Biochemist: What surface of the target does the binder cover?

Structural biologist: The target is RsmD, the 16S rRNA (guanine(966)-N(2))-methyltransferase from Eubacteriaceae. The binder, a 64-residue minibinder, lays two helices across part of a target helix, the neighboring strands and the loops around them. All structures and outcomes here are computed, and no binding has been measured.

Biochemist: These are the starting sequences.

Target: MRIISGSARGKKLYSPKDDSIRPTTDRIKESVFNVINQRIYDSIFIDLFTGSGSIGLEALSRGAEKVFFCDKDTSSINLVKKNLNHTKLDQSKCEIINQEYNDALKTIKTKGLKADIIFLDPPYNIEGLEEIINKIFDLQLMDQQGVLILEHDINRNIDNNMIKYECIGNKKYGNTGIKIFRNKVAK

Binder: MEMSDAEVAVLLSSLESEETRLKHKLRRAGDSGGSAVNRDRAELERLFRIVHALEIRLYSRSDQ

Here is the predicted structure of the unmutated complex.
């Protein structure tokens, strides 16, 4: 996996498996950043299940002002730190939170910030996916003009009617789906 | 007049940029009041509605 654009363009990222660079992963990353391209500069960005940090590091490279890298797995957090050093991205703009998502969201709430962009790539079969999204809503963690991007297994049943944000679009990339959520428009 | 998907994408990109600029302007102003800040808030809400409609037009048909 490489940084696609911005100040660290072309840098190869460390991953849990060096030979696991896949065209579909790059395609998904390109699709996500095409949706949010005009919103990244100077943004507050949450990468809630960051893994290697690929999405959050891309946002930083493209000029995000602050990126939250969240993962419960210490090996994932160590990988994010390794990639920050390798890419030479501005670490003063990074918030690393080695907590599971419930605690991470509460920690972010204490900062008094509202995110412009929130990205969710949870484990394949995580329970309560709709509730995770609604917790973000209930904690008021997303800016009124913010966008939430969900990466999910295409076969996962997700009930948009149970979600407090409005789903404005769906994209399919093989076995991976991308859902785009916004705050509802007041009437 | 009916716009093509390409024309919608260009317009959406331009309005997203303006929405983002105005949002950051208001963020820097904080909780200050006044008629200029109130006009900017009203304009941001108007941009949000237009951007939202264009996003629905562009993204709601995506089985890409």
């Amino acid at each position: 996996m490489r940084i696609i654009s911005g100040s660290a363009r072309g840098k190869k990222l460390y991953s849990p498996k060096d030979d696991s660079i896949r065209p579909t992963t790059d395609r998904i990353k390109e699709s996500v950043f095409n949706v949010i391209n005009q919103r990244i500069y100077d943004s507050i960005f949450i990468d809630l299940f960051t893994g290697s940090g690929s999405i959050g590091l891309e946002a930083l490279s493209r000029g995000a002002e602050k990126v939250f890298f969240c993962d419960k797995d210490t090996s994932s957090i160590n990988l994010v730190k390794k990639n920050l050093n390798h890419t030479k991205l501005d670490q003063s703009k990074c918030e690393i939170i080695n907590q599971e998502y419930n605690d991470a969201l509460k920690t972010i709430k204490t900062k008094g910030l509202k995110a412009d962009i929130i990205f969710l790539d949870p484990p394949y079969n995580i329970e309560g996916l709709e509730e995770i999204i609604n917790k973000i809503f209930d904690l008021q963690l997303m800016d009124q003009q913010g966008v939430l991007i969900l990466e999910h297994d295409i076969n996962r049943n997700i009930d948009n009617n149970m979600i407090k944000y409005e789903c404005i679009g769906n994209k399919k990339y093989g076995n991976t789906g991308i859902k785009i959520f916004r705050n509802k428009v007041a009437k | 007049m009916e716009m093509s998907d390409a024309e919608v994408a260009v317009l959406l990109s331009s309005l997203e940029s303006e929405e983002t600029r105005l949002k950051h302007k208001l963020r820097r102003a904080g909780d200050s009041g006044g008629s200029a800040v109130n006009r900017d808030r009203a304009e941001l809400e108007r941009l949000f509605r237009i951007v939202h409609a264009l996003e629905i037009r562009l993204y709601s048909r995506s089985d890409q």

Each trial is compared with the incumbent, the best design so far. What does the binder substitution S17T do?

Structural biologist: It is computed to be neutral. S17, in the binder's first helix, only grazes target Q38. Threonine forms a hydrogen bond to it, but that brings no evident gain, and the starting design remains the incumbent.

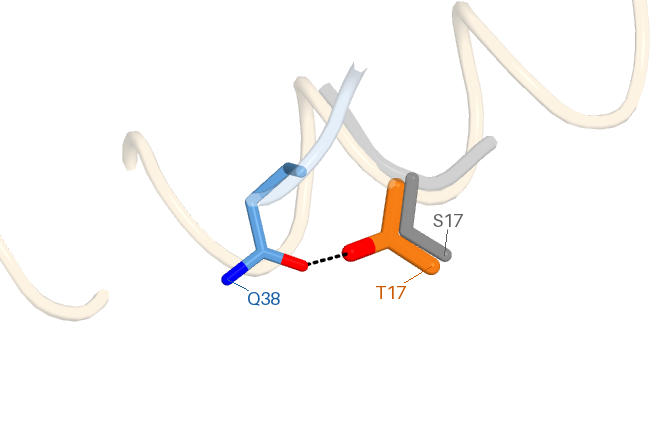
S17T beside target Q38, with the old side chain in gray, the new one in orange and target residues in blue. Throughout, dashed lines are the polar contacts of just the one model drawn; the discussion ignores those that don't recur across predictions.

Biochemist: And S60N?

Structural biologist: The prediction is essentially unchanged. S60 sits in the loop after the binder's second helix and brushes target I168. Asparagine brushes G169 too, but neither side chain really engages, and serine stays.

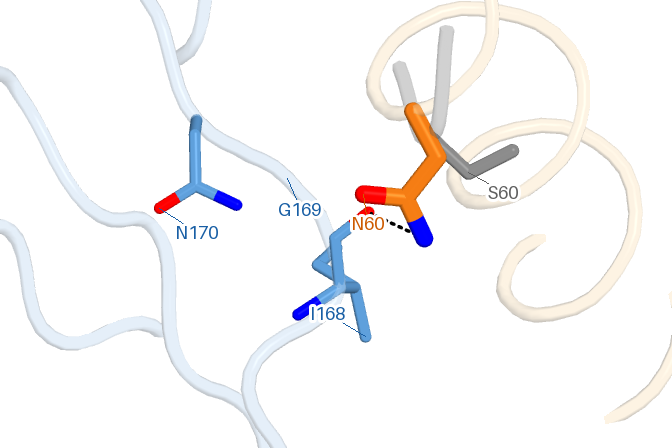
S60N with target I168, G169 and N170.

Biochemist: What happens with S13Q?

Structural biologist: That too is computed to be neutral. In the first helix, S13 hydrogen-bonds to target Q38, whereas glutamine rests against it. One modest contact seems to replace another, and the incumbent stands.

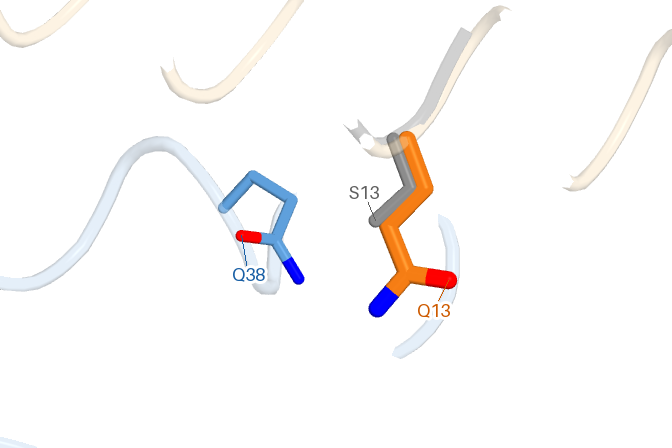
S13Q with target Q38.

Biochemist: What about S13A, at the same position?

Structural biologist: No real difference is predicted. Alanine has no hydroxyl and simply lies against target Q38, which suggests that the serine's hydrogen bond contributes little. It is not adopted.

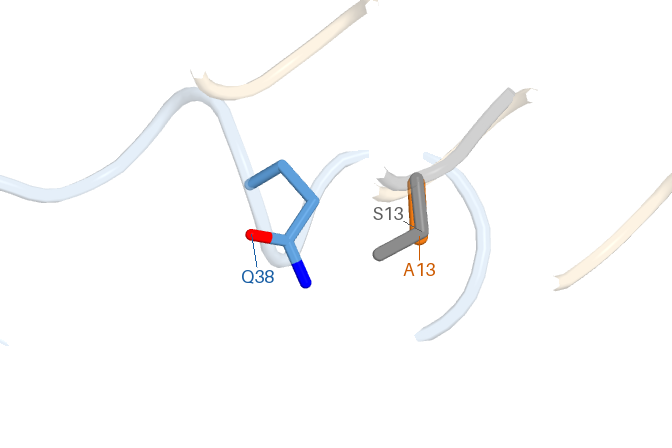
S13A with target Q38.

Biochemist: How does E55R fare?

Structural biologist: It is computed to be strongly unfavorable. E55, in the second helix, forms salt bridges with target R39 and R182 and packs against I168. Arginine keeps the packing and hydrogen-bonds to the backbone of target V35, but the bridges vanish, and binder Y59 loses its contact with V35. Putting a positive charge where two arginines had an acidic partner probably explains the cost. Glutamate stays.

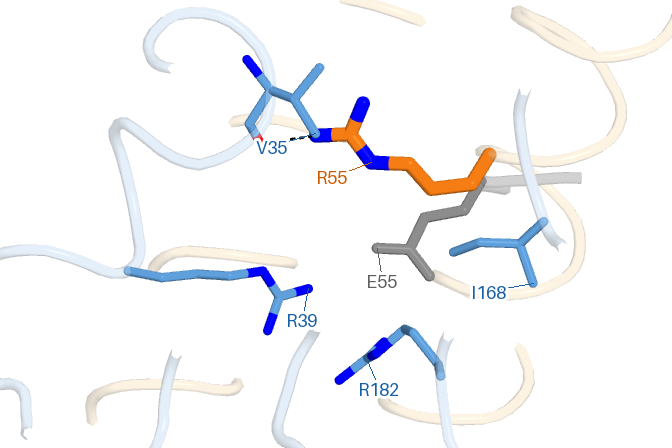
E55R with target V35, R39, I168 and R182.

Biochemist: What does R27Y give?

Structural biologist: A large loss in predicted binding. From the first helix, R27 pairs with the target loop residues D116 and D143. Tyrosine has no positive charge to offer these carboxylates and finds no lasting contact, so arginine is kept.

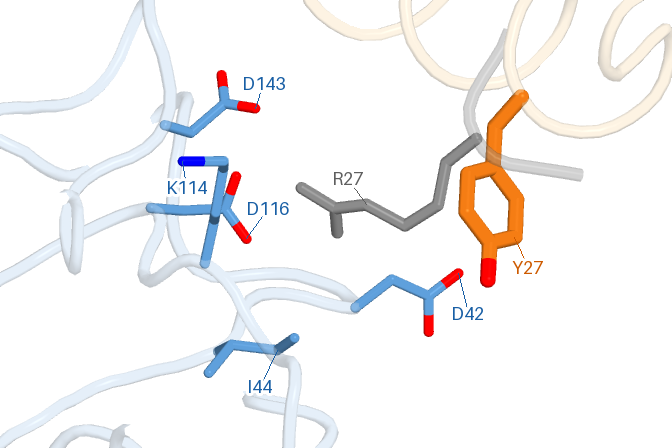
R27Y with target D42, D116 and D143.

Biochemist: And H52V?

Structural biologist: This substitution is computed to be favorable and gives a new incumbent. H52, in the second helix, hydrogen-bonds to target E166 and packs against both E166 and V185. Valine retains only the V185 contact. A compact nonpolar side chain may suit that hydrophobic neighbor better, and an exposed hydrogen bond may be worth little in competition with water, though the contacts alone don't account for the gain.

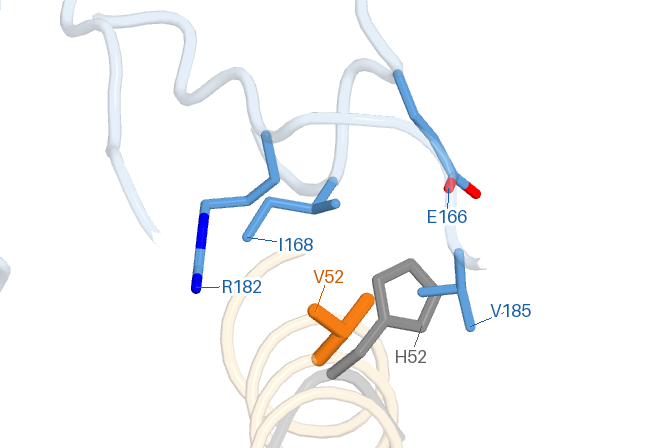
H52V with target E166, I168, R182 and V185.

Biochemist: With V52 in place, what does I56Y do?

Structural biologist: It comes out neutral in the computation. Isoleucine and tyrosine both lean on target I168 from the second helix, and binder E16 picks up packing against target R39. The larger ring apparently fits without adding much, so I56 remains.

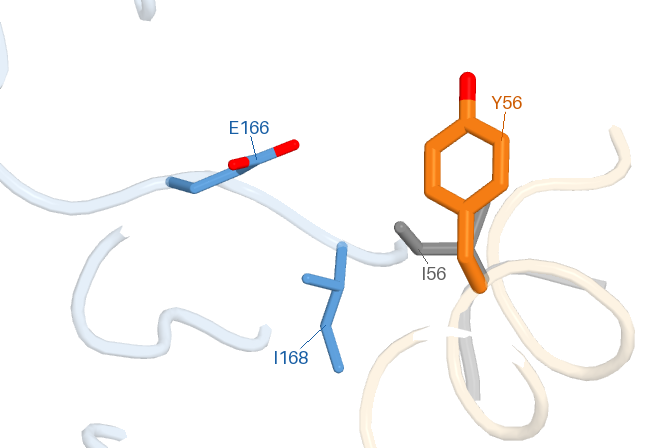
I56Y with target E166 and I168.

Biochemist: How about F48Q?

Structural biologist: The computed effect is unfavorable. F48, in the second helix, spreads its ring across target Q145, R182, N183 and V185. Glutamine hydrogen-bonds to Q145 and the backbone of Q144, and touches both as well as V185, but it leaves R182 and N183. The new polar bonds seem a poor exchange for broad aromatic packing, and phenylalanine stays.

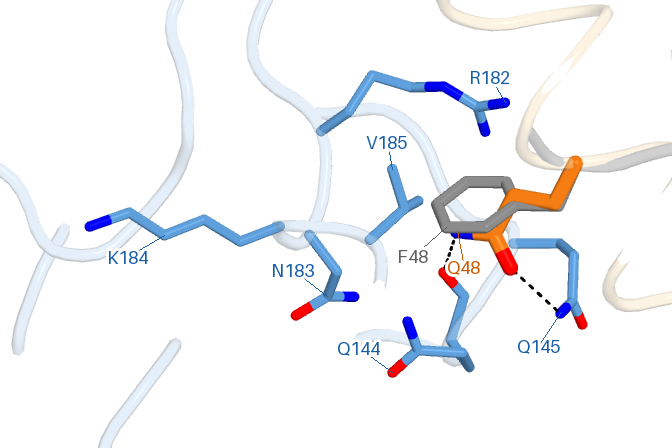
F48Q with target Q144, Q145, R182, N183 and V185.

Biochemist: What comes of S13Y?

Structural biologist: Predicted binding holds level, and the incumbent is unchanged. Tyrosine hydrogen-bonds to target Q38 as serine does and also packs against it, while binder S17 gains a hydrogen bond to the same residue. Position 13 appears indifferent to side-chain size.

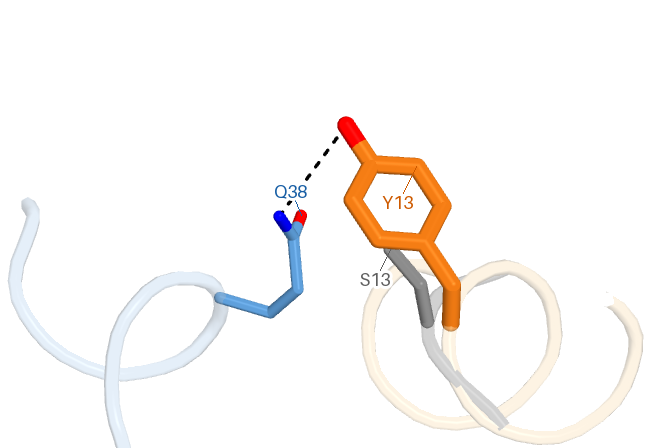
S13Y with target Q38.

Biochemist: And S62Q?

Structural biologist: It is computed to make no difference. In the incumbent, S62 of the binder's tail only skims target N170 and K171, and glutamine makes no persistent contact. There is probably little to lose here, and serine is retained.

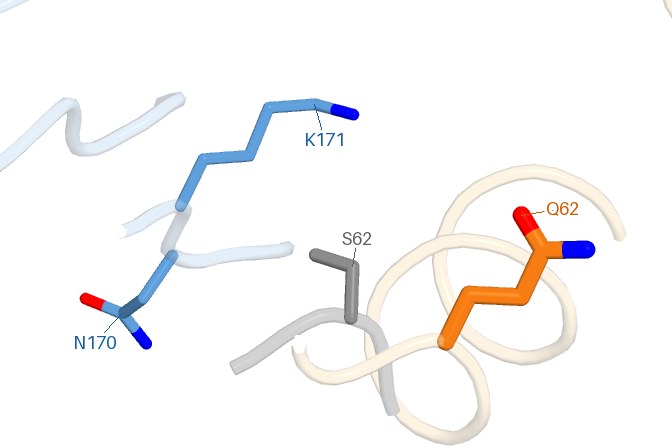
S62Q with target N170 and K171.

Biochemist: What is the outcome for L44H?

Structural biologist: Sharply unfavorable, by the computation. Histidine sits against target Q145 just as leucine does from the second helix, but the first helix's contacts shift. Binder E19 loses its packing on Q145 and its salt bridge to target R182, and binder T20 loses its hydrogen bond to the target's Q38 backbone. New packing of binder E16 on target R39 and binder K23 on target D143 doesn't compensate. Leucine, which stays, may help seat the two helices together on the target.

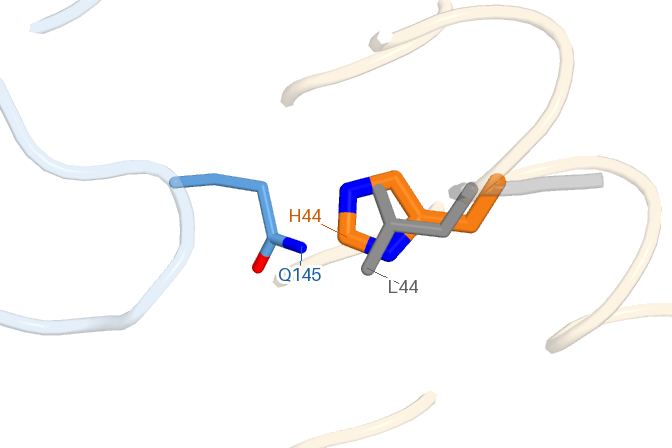
L44H with target Q145.

Biochemist: What about T20V?

Structural biologist: It is computed to be favorable, so V20 joins V52 in the incumbent. T20, in the first helix, hydrogen-bonds to the backbone of target Q38. Valine has nearly the same shape, with a methyl in place of the hydroxyl, and packs against target R39 instead. Arginine has a nonpolar stem, and covering it may be worth more than the lost bond.

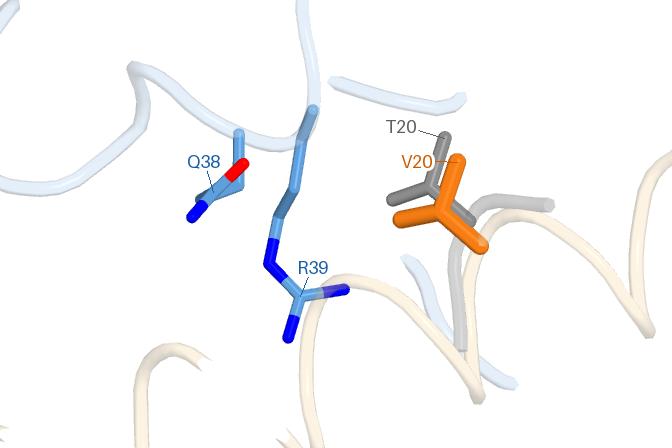
T20V with target Q38 and R39.

Biochemist: How does F48D compare with this incumbent?

Structural biologist: Unfavorably, in the prediction. Aspartate still touches target Q145 and forms a salt bridge with R182, but it gives up the ring's packing on R182, N183 and V185. Binder V20 also comes away from target R39. As with glutamine, polar interactions seem unable to replace the broad nonpolar surface, so F48 is kept.

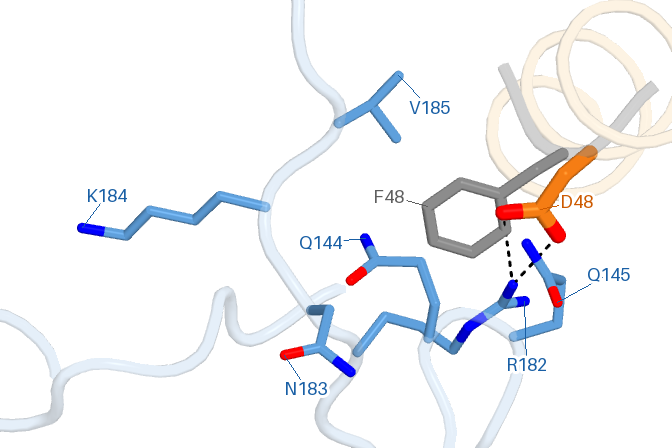
F48D with target Q145, R182, N183 and V185.

Biochemist: And S60N, now alongside V20 and V52?

Structural biologist: It is again computed to be neutral. Serine lightly touches target I168 and G169, and asparagine extends that to N170. All these contacts are glancing, and the incumbent stands.

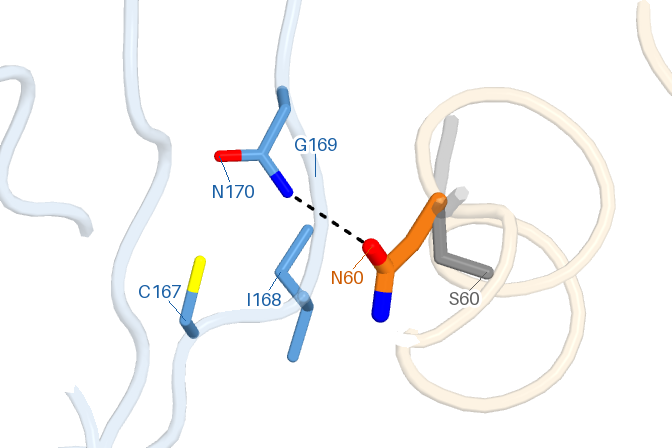
S60N with target I168, G169 and N170.

Biochemist: What does V51K do?

Structural biologist: It is computed to be highly unfavorable, and valine stays. V51, in the second helix, is only just in contact with target R39 and R182. With lysine, the binder has no reliably predicted placement, so new contacts can't be read. A long, positive side chain might crowd and repel those arginines, which also pair with binder E19 and E55.

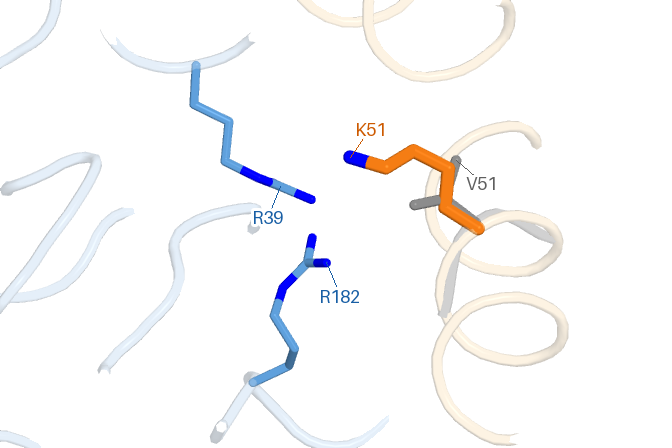
V51K with target R39 and R182.

Biochemist: And R27D?

Structural biologist: The computation finds it unfavorable. The salt bridges from position 27 to target D116 and D143 disappear, and aspartate holds no stable contact. Binder K23 gains packing on D143, while binder H24 loses it on target D42. Aspartate and tyrosine both remove the positive charge, the likely shared cause, though the contacts don't show why tyrosine costs more. R27 remains.

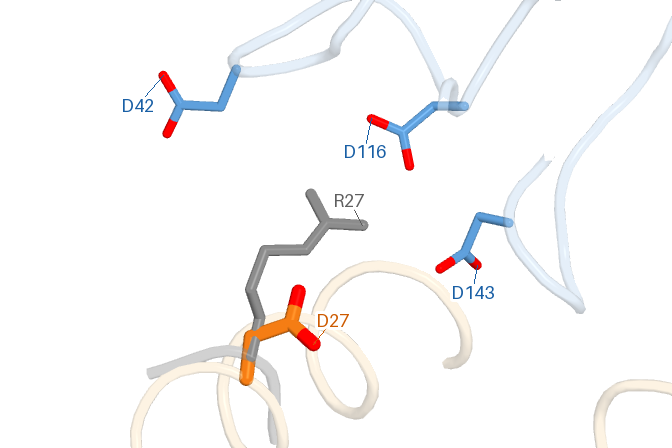
R27D with target D42, D116 and D143.

Biochemist: How does S17N turn out?

Structural biologist: It is computed to be neutral and is not carried forward. Asparagine, like serine, scarcely reaches target Q38. Together with the threonine result, this suggests a tolerant position at the rim.

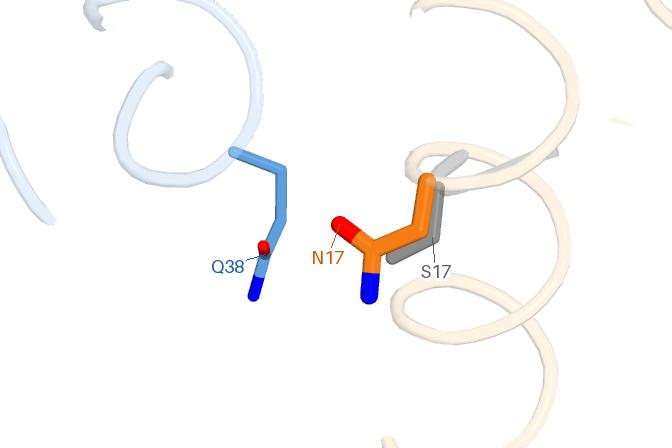
S17N with target Q38.

Biochemist: Which design is best overall?

Structural biologist: The one carrying T20V and H52V. It is predicted to bind better than the start, with a confidently modelled interface.

Its sequence is: MEMSDAEVAVLLSSLESEEVRLKHKLRRAGDSGGSAVNRDRAELERLFRIVVALEIRLYSRSDQ

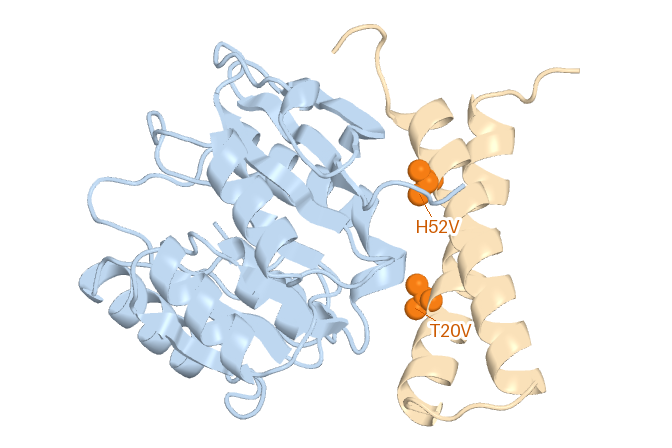
The whole final complex, with the target in pale blue, the binder in pale orange and the side chains that differ from the start as orange spheres.

Biochemist: So what does this target want from a binder?

Structural biologist: The predictions favor matching two charged patches. Target R39 and R182 suit an acidic side chain at binder position 55, and target D116 and D143 suit a positive one at 27. Binder E19 and K23 join these respective networks, though neither is tested by substitution.

They also favor nonpolar packing by the binder: phenylalanine at 48 across target Q145, R182, N183 and V185, leucine at 44 against Q145, and valines at 20 and 52 against R39 and V185. Isoleucine and tyrosine serve equally at 56, and binder positions 13, 17, 60 and 62 tolerate the substitutions tried without gaining from them.

By these predictions, a design should avoid positive side chains at 51 and 55, loss of the positive charge at 27, and polar replacements at 44 and 48. An added hydrogen bond is no assurance of better predicted binding on this surface, where both favorable substitutions give one up for a small hydrophobic side chain.